# Tuning a nanobody against a Haliscomenobacter PepSY-like protein

Target sequence: MLFVACSKDDFSSSSGGTTTTTNVSDGIKSLVAKNYAGYTIYEVEREDWCNDQQQIKIGIKNGSKELHLFFDLSEKFLFEARRIAEAQLPAGVANSIKNQYTGYEIKDENEVEELTYPDASKRYYVRLRKSSGGGGSDVRIMFNTDGKVFCQKN

Starting nanobody sequence: EVQLLESGGGEVQPGGSLRLSCAASGFSVSKYIMSWYRQAPGKQREWVSTILTTGLTFYAESVKGRFTISRDNAKNTLYLQMSSLRAEDTAVYYCAKHRSNDDGSDPDAISWGQGTLVTVKP

Structure prediction before any mutation:
Amino acid sequence: MLFVACSKDDFSSSSGGTTTTTNVSDGIKSLVAKNYAGYTIYEVEREDWCNDQQQIKIGIKNGSKELHLFFDLSEKFLFEARRIAEAQLPAGVANSIKNQYTGYEIKDENEVEELTYPDASKRYYVRLRKSSGGGGSDVRIMFNTDGKVFCQKN
Amino acid sequence: EVQLLESGGGEVQPGGSLRLSCAASGFSVSKYIMSWYRQAPGKQREWVSTILTTGLTFYAESVKGRFTISRDNAKNTLYLQMSSLRAEDTAVYYCAKHRSNDDGSDPDAISWGQGTLVTVKP
């Protein structure tokens, strides 16, 4: 593997989904190789989430299996995310969506994820879009298992 | 039936070592997220360590560098190797089984063992 000195813009913030693995640190590469046998890194993004905290999102895949790993900017592991079906959301989360986000719905099943934290606790990420065809911002929400909103980004 | 049976607890001097075991039946330990928790007298149960289905391990700051979680898939057993034990490690230690992606289990379901007592003498 060629080592390339990376620019200060190595992590893309583009909404267009710019994907590169050339700027993944050796630490993260080693973690994936050791703990996620058969997975390859296909995506590296920097995301600005809950309370303006920035996170490093690493997409890994092994055939049809796909996971997202999240790290803080110091590369400390935060949680692992996997796609789930909307029907797999806990009842409390489903009820919160129905009761508190009237006029919104899940339009892309790839934007429902179960998050697993180091202590094995769970949260749920959902991206909601308006049900009618008006343009506008979506709502991105992380729920606790009981349906309470942990954080939201419009 | 899911069963988790902890063993290996006992009394130990400060600085000593113990290995806890959790023999599992009714499921394969390799297919579930597994954890150790502990509960000291008069305190809430606290998380100690987790091993993901992929083998990635995590530790509470209070035990990092002293405790090691592992599993033996052939024996269907989870382990906690404890070293450099301190008085504050005195607790009942519990093995916990978390949900599996593949079996349709309730995502909130946690199965607990009976616990095994570890006492570190003052």

The target is a beta-lactamase-inhibitor-like PepSY-like domain-containing protein from Haliscomenobacter, and the binder is a 122-residue nanobody (VHH). Residues are numbered sequentially along each chain, not by an antibody scheme. All structures and binding outcomes here are computed, not measured in the lab.

In the starting model, the binder's CDR2 loop lays Leu56 against target Leu31, Asn35, Tyr36 and Phe77, and Phe58 against target Phe77 and Pro118. Binder Tyr37, Trp47, Thr50 and His98 meet the target's Pro118 to Ala120 stretch. The CDR3 loop reaches across strands that carry the charged target residues Arg82, Glu114 and Lys122.

Each step makes one mutation in the working design, the best variant so far, and is judged against it.

## 1. Asn101Leu

Is Asn101Leu, in CDR3, predicted to strengthen or weaken binding? It is predicted to strengthen it greatly, and the mutation is carried forward.

The asparagine rests against target Arg82, whereas the leucine settles against target Ile84, Glu114 and Tyr124. Isoleucine and a tyrosine ring offer nonpolar surface, and covering it probably drives the gain. Binder Arg99 also loses both its salt bridge to target Glu114 and its unfavorable closeness to the positive target Lys122.

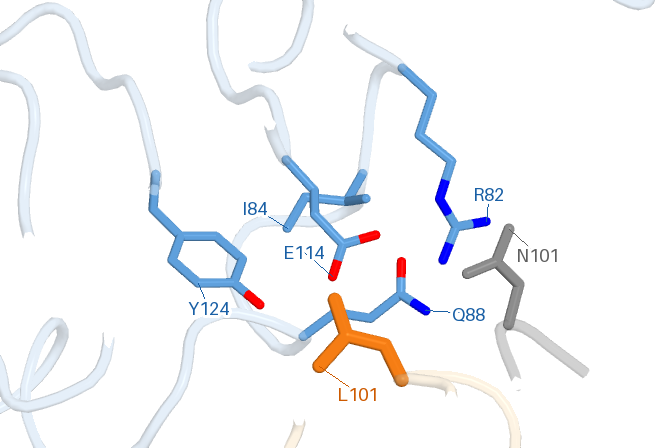
Asn101Leu, with the old binder laid onto the new pose, showing the old side chain in gray, the new one in orange and target Arg82, Ile84, Gln88, Glu114 and Tyr124 in blue. The close-ups each come from a single predicted structure, whose polar contacts are dashed; some don't hold up in repeat predictions, and the text doesn't count them.

## 2. Ile33Tyr

How would you characterize the impact of Ile33Tyr, in CDR1, on the bound state? The modelled complex is strongly destabilized, so the working design keeps Ile33.

The isoleucine only grazes target Thr116, Ala120 and Lys122. With tyrosine, the binder cannot be placed reliably on the target. The larger ring may be hard to accommodate in this design, but there are no dependable contacts to confirm that.

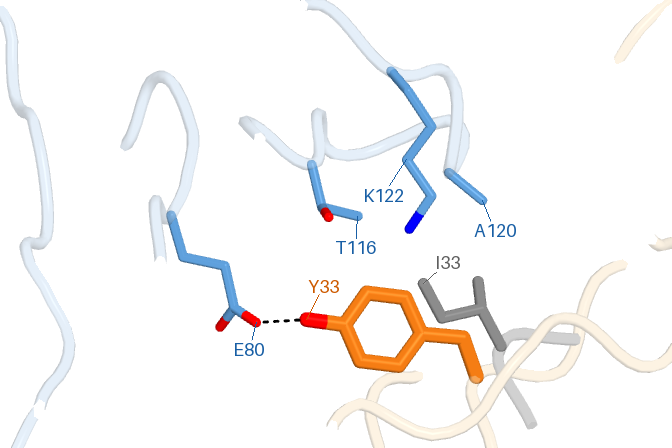
Ile33Tyr, shown with target Glu80, Thr116, Ala120 and Lys122.

## 3. Leu101Ser

Would Leu101Ser be a gain or a loss for binding? A large predicted loss, and the leucine stays.

Serine trades the leucine's fit against target Ile84, Glu114 and Tyr124 for hydrogen bonds to target Arg82 and Glu114. Such bonds often earn little at a protein surface, because they replace bonds to water. Here they apparently cannot make up for the lost hydrophobic cover.

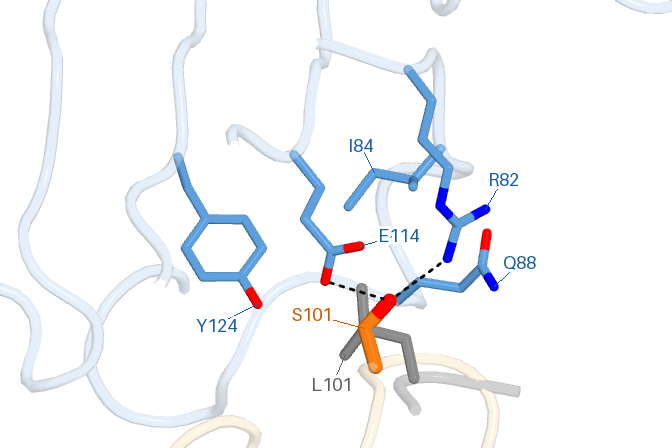
Leu101Ser among target Arg82, Ile84, Gln88, Glu114 and Tyr124.

## 4. Leu101Arg

Does Leu101Arg improve recognition of the target? No, predicted recognition is far worse, and the mutation is dropped.

The arginine forms a salt bridge with target Glu80 and lies along target Arg82, to which its backbone also hydrogen-bonds. The leucine's contacts with target Ile84, Glu114 and Tyr124 disappear, as does a salt bridge from binder Asp102 to target Arg82. With asparagine, serine and arginine all well behind leucine, this position seems to need nonpolar character more than length or polar bonds.

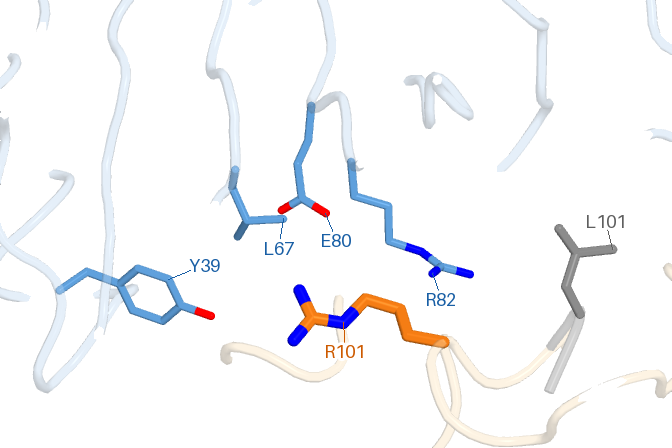
Leu101Arg, with the old binder laid onto the new pose, near target Tyr39, Leu67, Glu80 and Arg82.

## 5. Ser28Thr

If you tried Ser28Thr in CDR1, what would you anticipate for binding? Essentially no change is predicted, and Ser28 remains.

Neither residue keeps up any contact with the target, so the added methyl group presumably has nothing to act on.

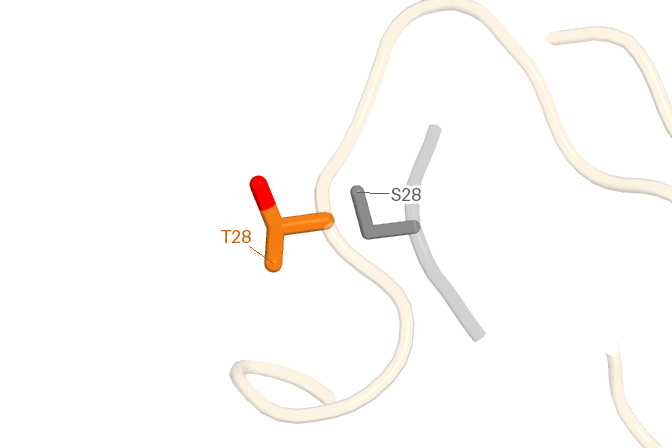
Ser28Thr, with no target residue near enough to be drawn.

## 6. Leu52Phe

Is it fair to say that Leu52Phe, in CDR2, outperforms the working design? Yes, it is predicted to bind better, and it becomes the new working design.

The leucine only brushes target Tyr36, Glu80 and Thr116. Phenylalanine sits against target Phe77, Glu80, Thr116, Tyr117 and Pro118. A broad, flat ring suits aromatic and proline neighbors, and it likely fills space that leucine leaves open. The gain comes even though binder Leu101 loses contact with target Tyr124.

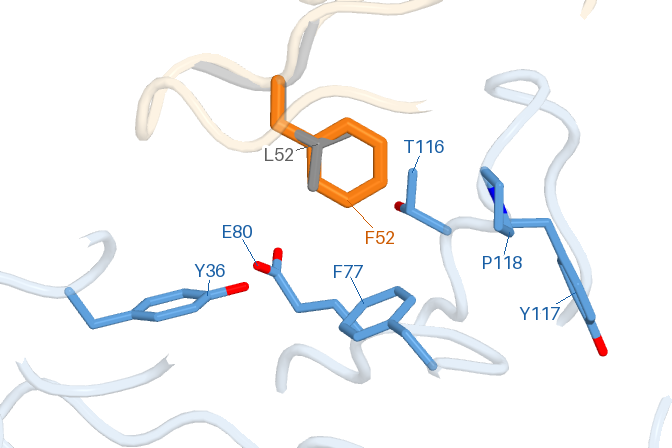
Leu52Phe among target Tyr36, Phe77, Glu80, Thr116, Tyr117 and Pro118.

## 7. Pro107Ala

Is Pro107Ala, in CDR3, expected to strengthen or weaken binding? Neither; predicted binding stays about the same, and the proline is retained.

The proline ring leans on target Pro90 and Thr145, while alanine just skims target Tyr124. Giving up those contacts costs nothing evident, which suggests that they contribute little.

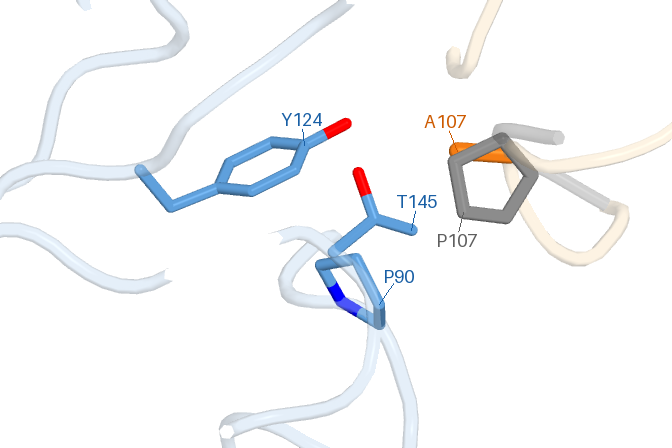
Pro107Ala beside target Pro90, Tyr124 and Thr145.

## 8. Thr54Ser

What does Thr54Ser, in CDR2, do to the bound state? It stabilizes the modelled complex, and the serine joins the working design.

Threonine touches target Tyr36. Serine keeps that contact, and also meets target Asn35 and hydrogen-bonds to it through the binder's backbone. Removing the methyl branch may let the loop settle closer to the helix that carries this asparagine. Elsewhere, binder Pro107 parts from target Thr145.

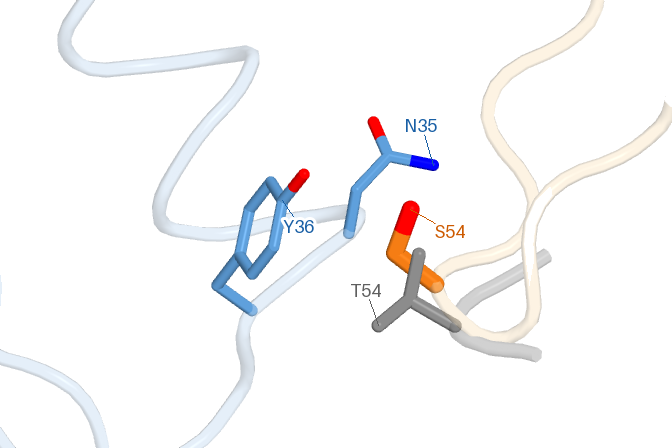
Thr54Ser next to target Asn35 and Tyr36.

## 9. Arg99Lys

Would Arg99Lys, in CDR3, be a gain or a loss? Neither one, by prediction, so Arg99 stays.

This arginine lost its salt bridge to target Glu114 in step 1 and now has no lasting partner on the target. Lysine offers the same charge and finds no partner either.

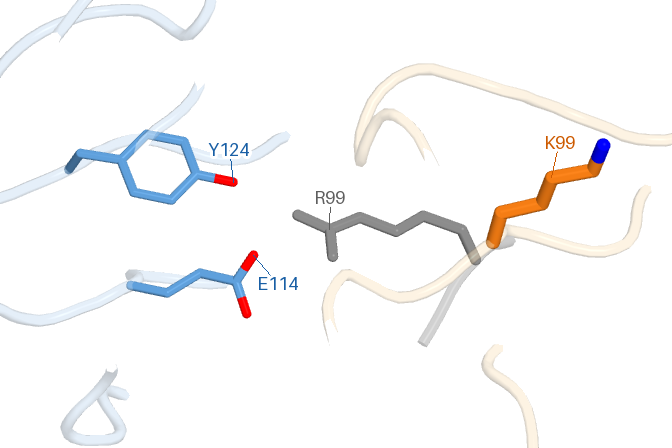
Arg99Lys, shown with target Glu114 and Tyr124.

## 10. Arg99Gly

Does Arg99Gly confer better recognition of the target? No; predicted recognition is about the same, and the working design is unchanged.

Like the arginine, glycine makes no persistent target contact. Nearby, binder Pro107 picks up target Lys122, while binder Leu101 loses a contact it has by now made with target Gln88. Since the whole side chain can go, position 99 appears to add little to this interface.

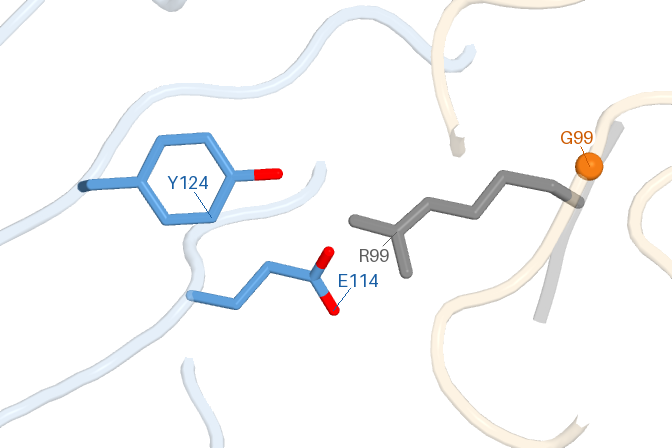
Arg99Gly, shown with target Glu114 and Tyr124.

## 11. Leu101Ile

What would you anticipate from Leu101Ile? Essentially no change in computed binding, and the leucine is kept.

Both isomers lie against target Ile84, Gln88 and Glu114. Alongside the polar residues tried here, this suggests that the patch rewards an aliphatic side chain of this size and cares little where it branches.

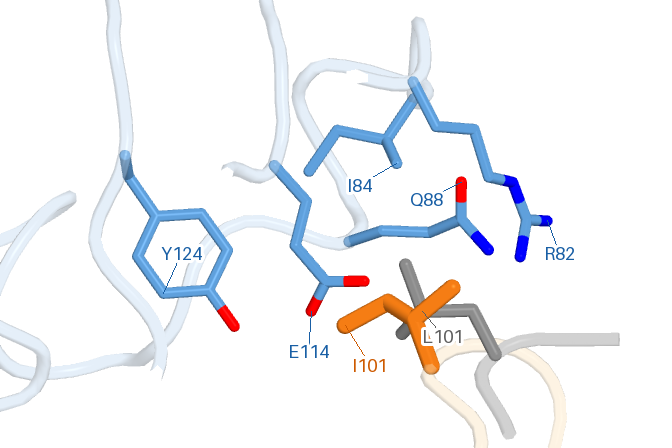
Leu101Ile among target Arg82, Ile84, Gln88, Glu114 and Tyr124.

## 12. Thr50His

Does Thr50His, in CDR2, outperform the working design? No, it is predicted to underperform by a wide margin, and it is set aside.

Threonine hydrogen-bonds to the backbone of target Pro118. Histidine bonds to the backbone of target Asp119 instead, and presses against that residue and Ala120. Binder Trp47 loses target Pro118 and Asp119, and binder Phe52 loses target Phe77.

New contacts do appear, from binder Ile33, Phe52 and Leu101 to target Ala120, Glu80 and Tyr124 respectively, but they do not compensate. The bulkier ring probably pushes the target loop away from the binder's tryptophan.

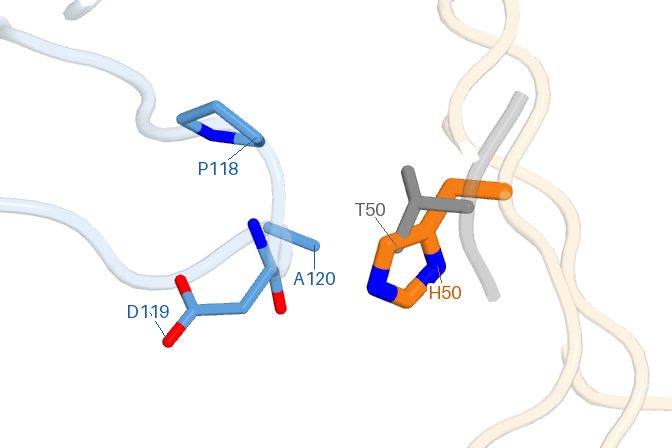
Thr50His beside target Pro118, Asp119 and Ala120.

## 13. Ser105Pro

Is Ser105Pro, in CDR3, predicted to strengthen or weaken binding? Neither; the prediction is about level, and the serine remains.

Neither side chain engages the target steadily. The salt bridge from binder Asp102 to target Arg82 is lost without a clear penalty, so its loss alone is unlikely to explain the decline in step 4.

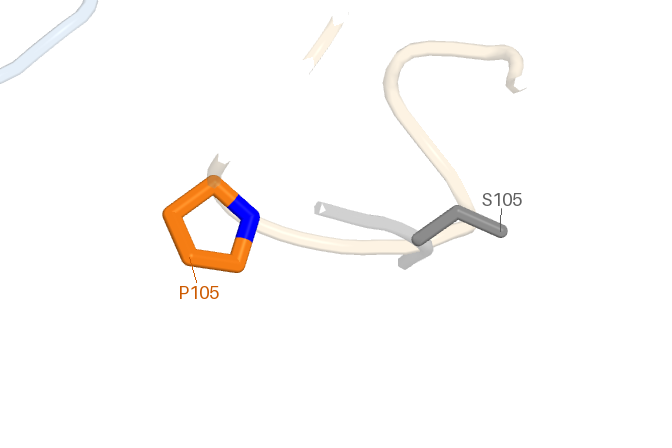
Ser105Pro, with the old binder laid onto the new pose and no target residue near enough to be drawn.

## 14. Thr50Arg

How does Thr50Arg affect the bound state? The modelled complex is greatly destabilized, so Thr50 stays.

Arginine preserves the hydrogen bond to the backbone of target Pro118 and adds contact with target Asp119 and Ala120. Binder Ile33 and Phe52 gain target Ala120 and Glu80 respectively, and binder Ser54 swaps its hydrogen bond to target Asn35 for one to target Glu80.

As with histidine, binder Trp47 comes away from target Pro118 and Asp119. That shared loss points to excess bulk as the likely problem, even when the original hydrogen bond survives.

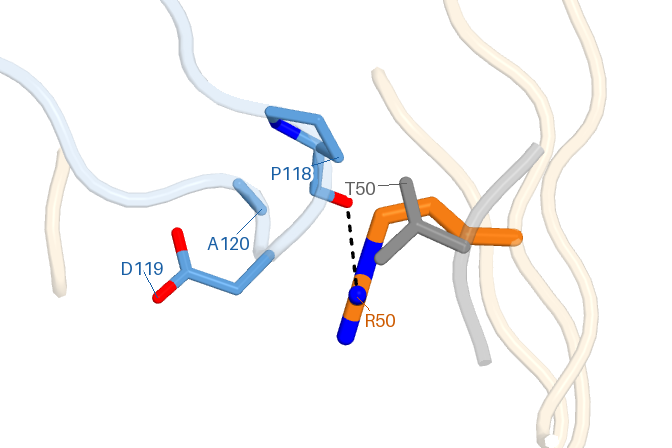
Thr50Arg beside target Pro118, Asp119 and Ala120.

## 15. Ile33Tyr

Would Ile33Tyr be a gain or a loss now that the working design includes Leu52Phe/Thr54Ser? Neither one in predicted binding, and Ile33 is kept.

Where isoleucine lightly touches target Thr116, Ala120 and Lys122, tyrosine rests on target Thr116 and Ala120 and hydrogen-bonds to target Glu80. Binder Phe52 also gains contact with that glutamate, yet none of this brings a net benefit.

The same mutation fares far worse in step 2. The CDR2 changes may steady the pose enough to tolerate the ring, though neither can be singled out.

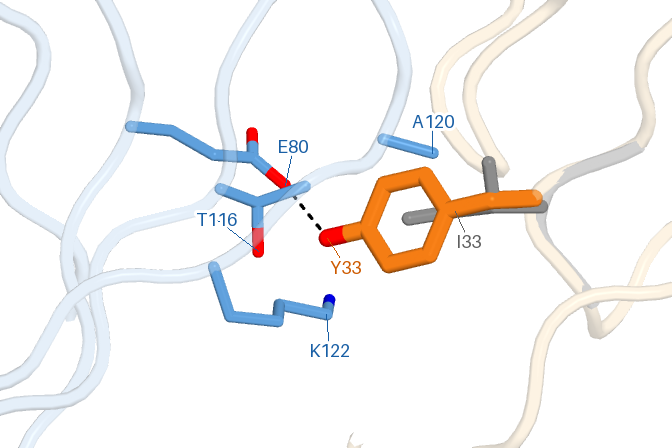
Ile33Tyr, shown with target Glu80, Thr116, Ala120 and Lys122.

## 16. Asp108Ser

Does Asp108Ser, in CDR3, improve recognition? No; computed recognition is essentially unaffected, and the aspartate stays.

Aspartate lies against target Thr145, while the shorter serine has no regular contact with the target. That interaction therefore seems dispensable.

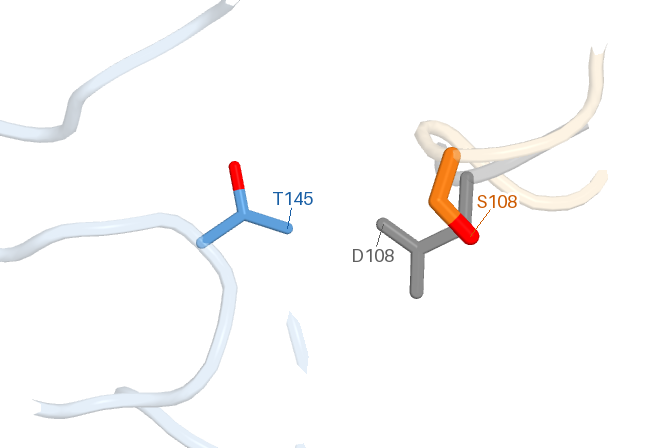
Asp108Ser near target Thr145.

## 17. Asp108Glu

If you tried Asp108Glu, what outcome would you expect? Essentially no change in predicted binding, so the mutation is not taken up.

The longer glutamate keeps the contact with target Thr145 and adds a hydrogen bond to it. As neither removing nor extending this interaction matters much, it probably carries little of the interface.

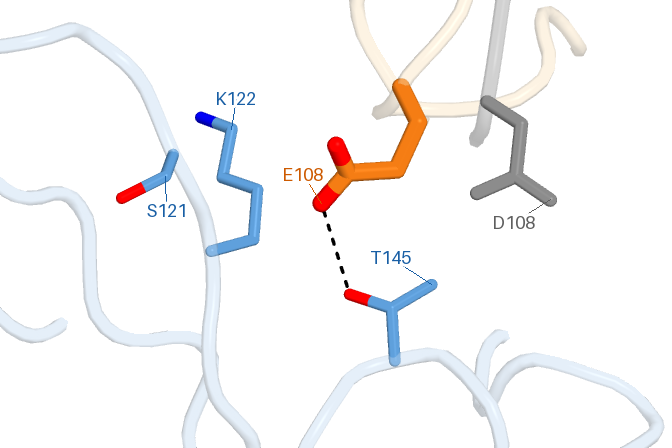
Asp108Glu near target Ser121, Lys122 and Thr145.

## The best design and what the target favors

The best design is Leu52Phe/Thr54Ser/Asn101Leu. It is predicted to bind far better than the start, and its interface is modelled with confidence.

Final sequence: EVQLLESGGGEVQPGGSLRLSCAASGFSVSKYIMSWYRQAPGKQREWVSTIFTSGLTFYAESVKGRFTISRDNAKNTLYLQMSSLRAEDTAVYYCAKHRSLDDGSDPDAISWGQGTLVTVKP

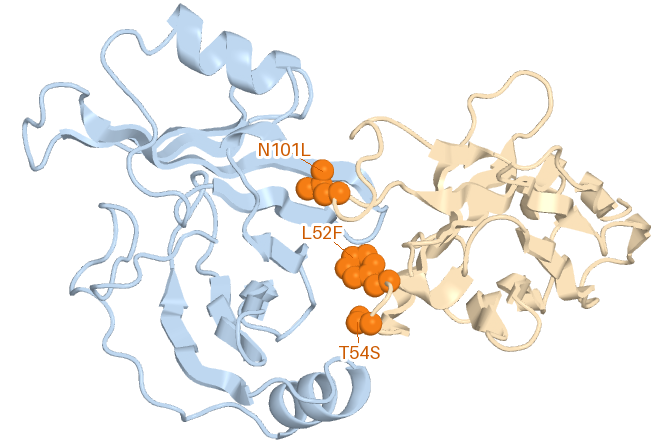
The whole final complex, with the target in pale blue, the binder in pale orange and the Leu52Phe/Thr54Ser/Asn101Leu side chains as orange spheres.

Above all, the predictions favor an aliphatic residue at binder position 101, leucine or isoleucine, against target Ile84, Gln88 and Glu114. In CDR2 they favor phenylalanine at 52, against target Phe77, Thr116, Tyr117 and Pro118, and a small serine at 54, beside target Asn35 and Tyr36. At position 50 they favor the compact threonine, which bonds to the backbone of target Pro118 and seems to leave room for binder Trp47. That tryptophan and binder Leu56, Phe58 and His98 touch the target in both the starting and final models, but their importance is untested.

The predictions argue against polar or charged residues such as asparagine, serine and arginine at binder position 101, and against bulky ones at 50, even when they bring new hydrogen bonds or salt bridges. Tyrosine at 33 is neutral at best, depending on the rest of the binder. Positions 28, 99, 105, 107 and 108 tolerate the mutations tried without benefiting from them. Overall, this target appears to reward well-fitted nonpolar side chains at 52 and 101, with small polar ones at 50 and 54.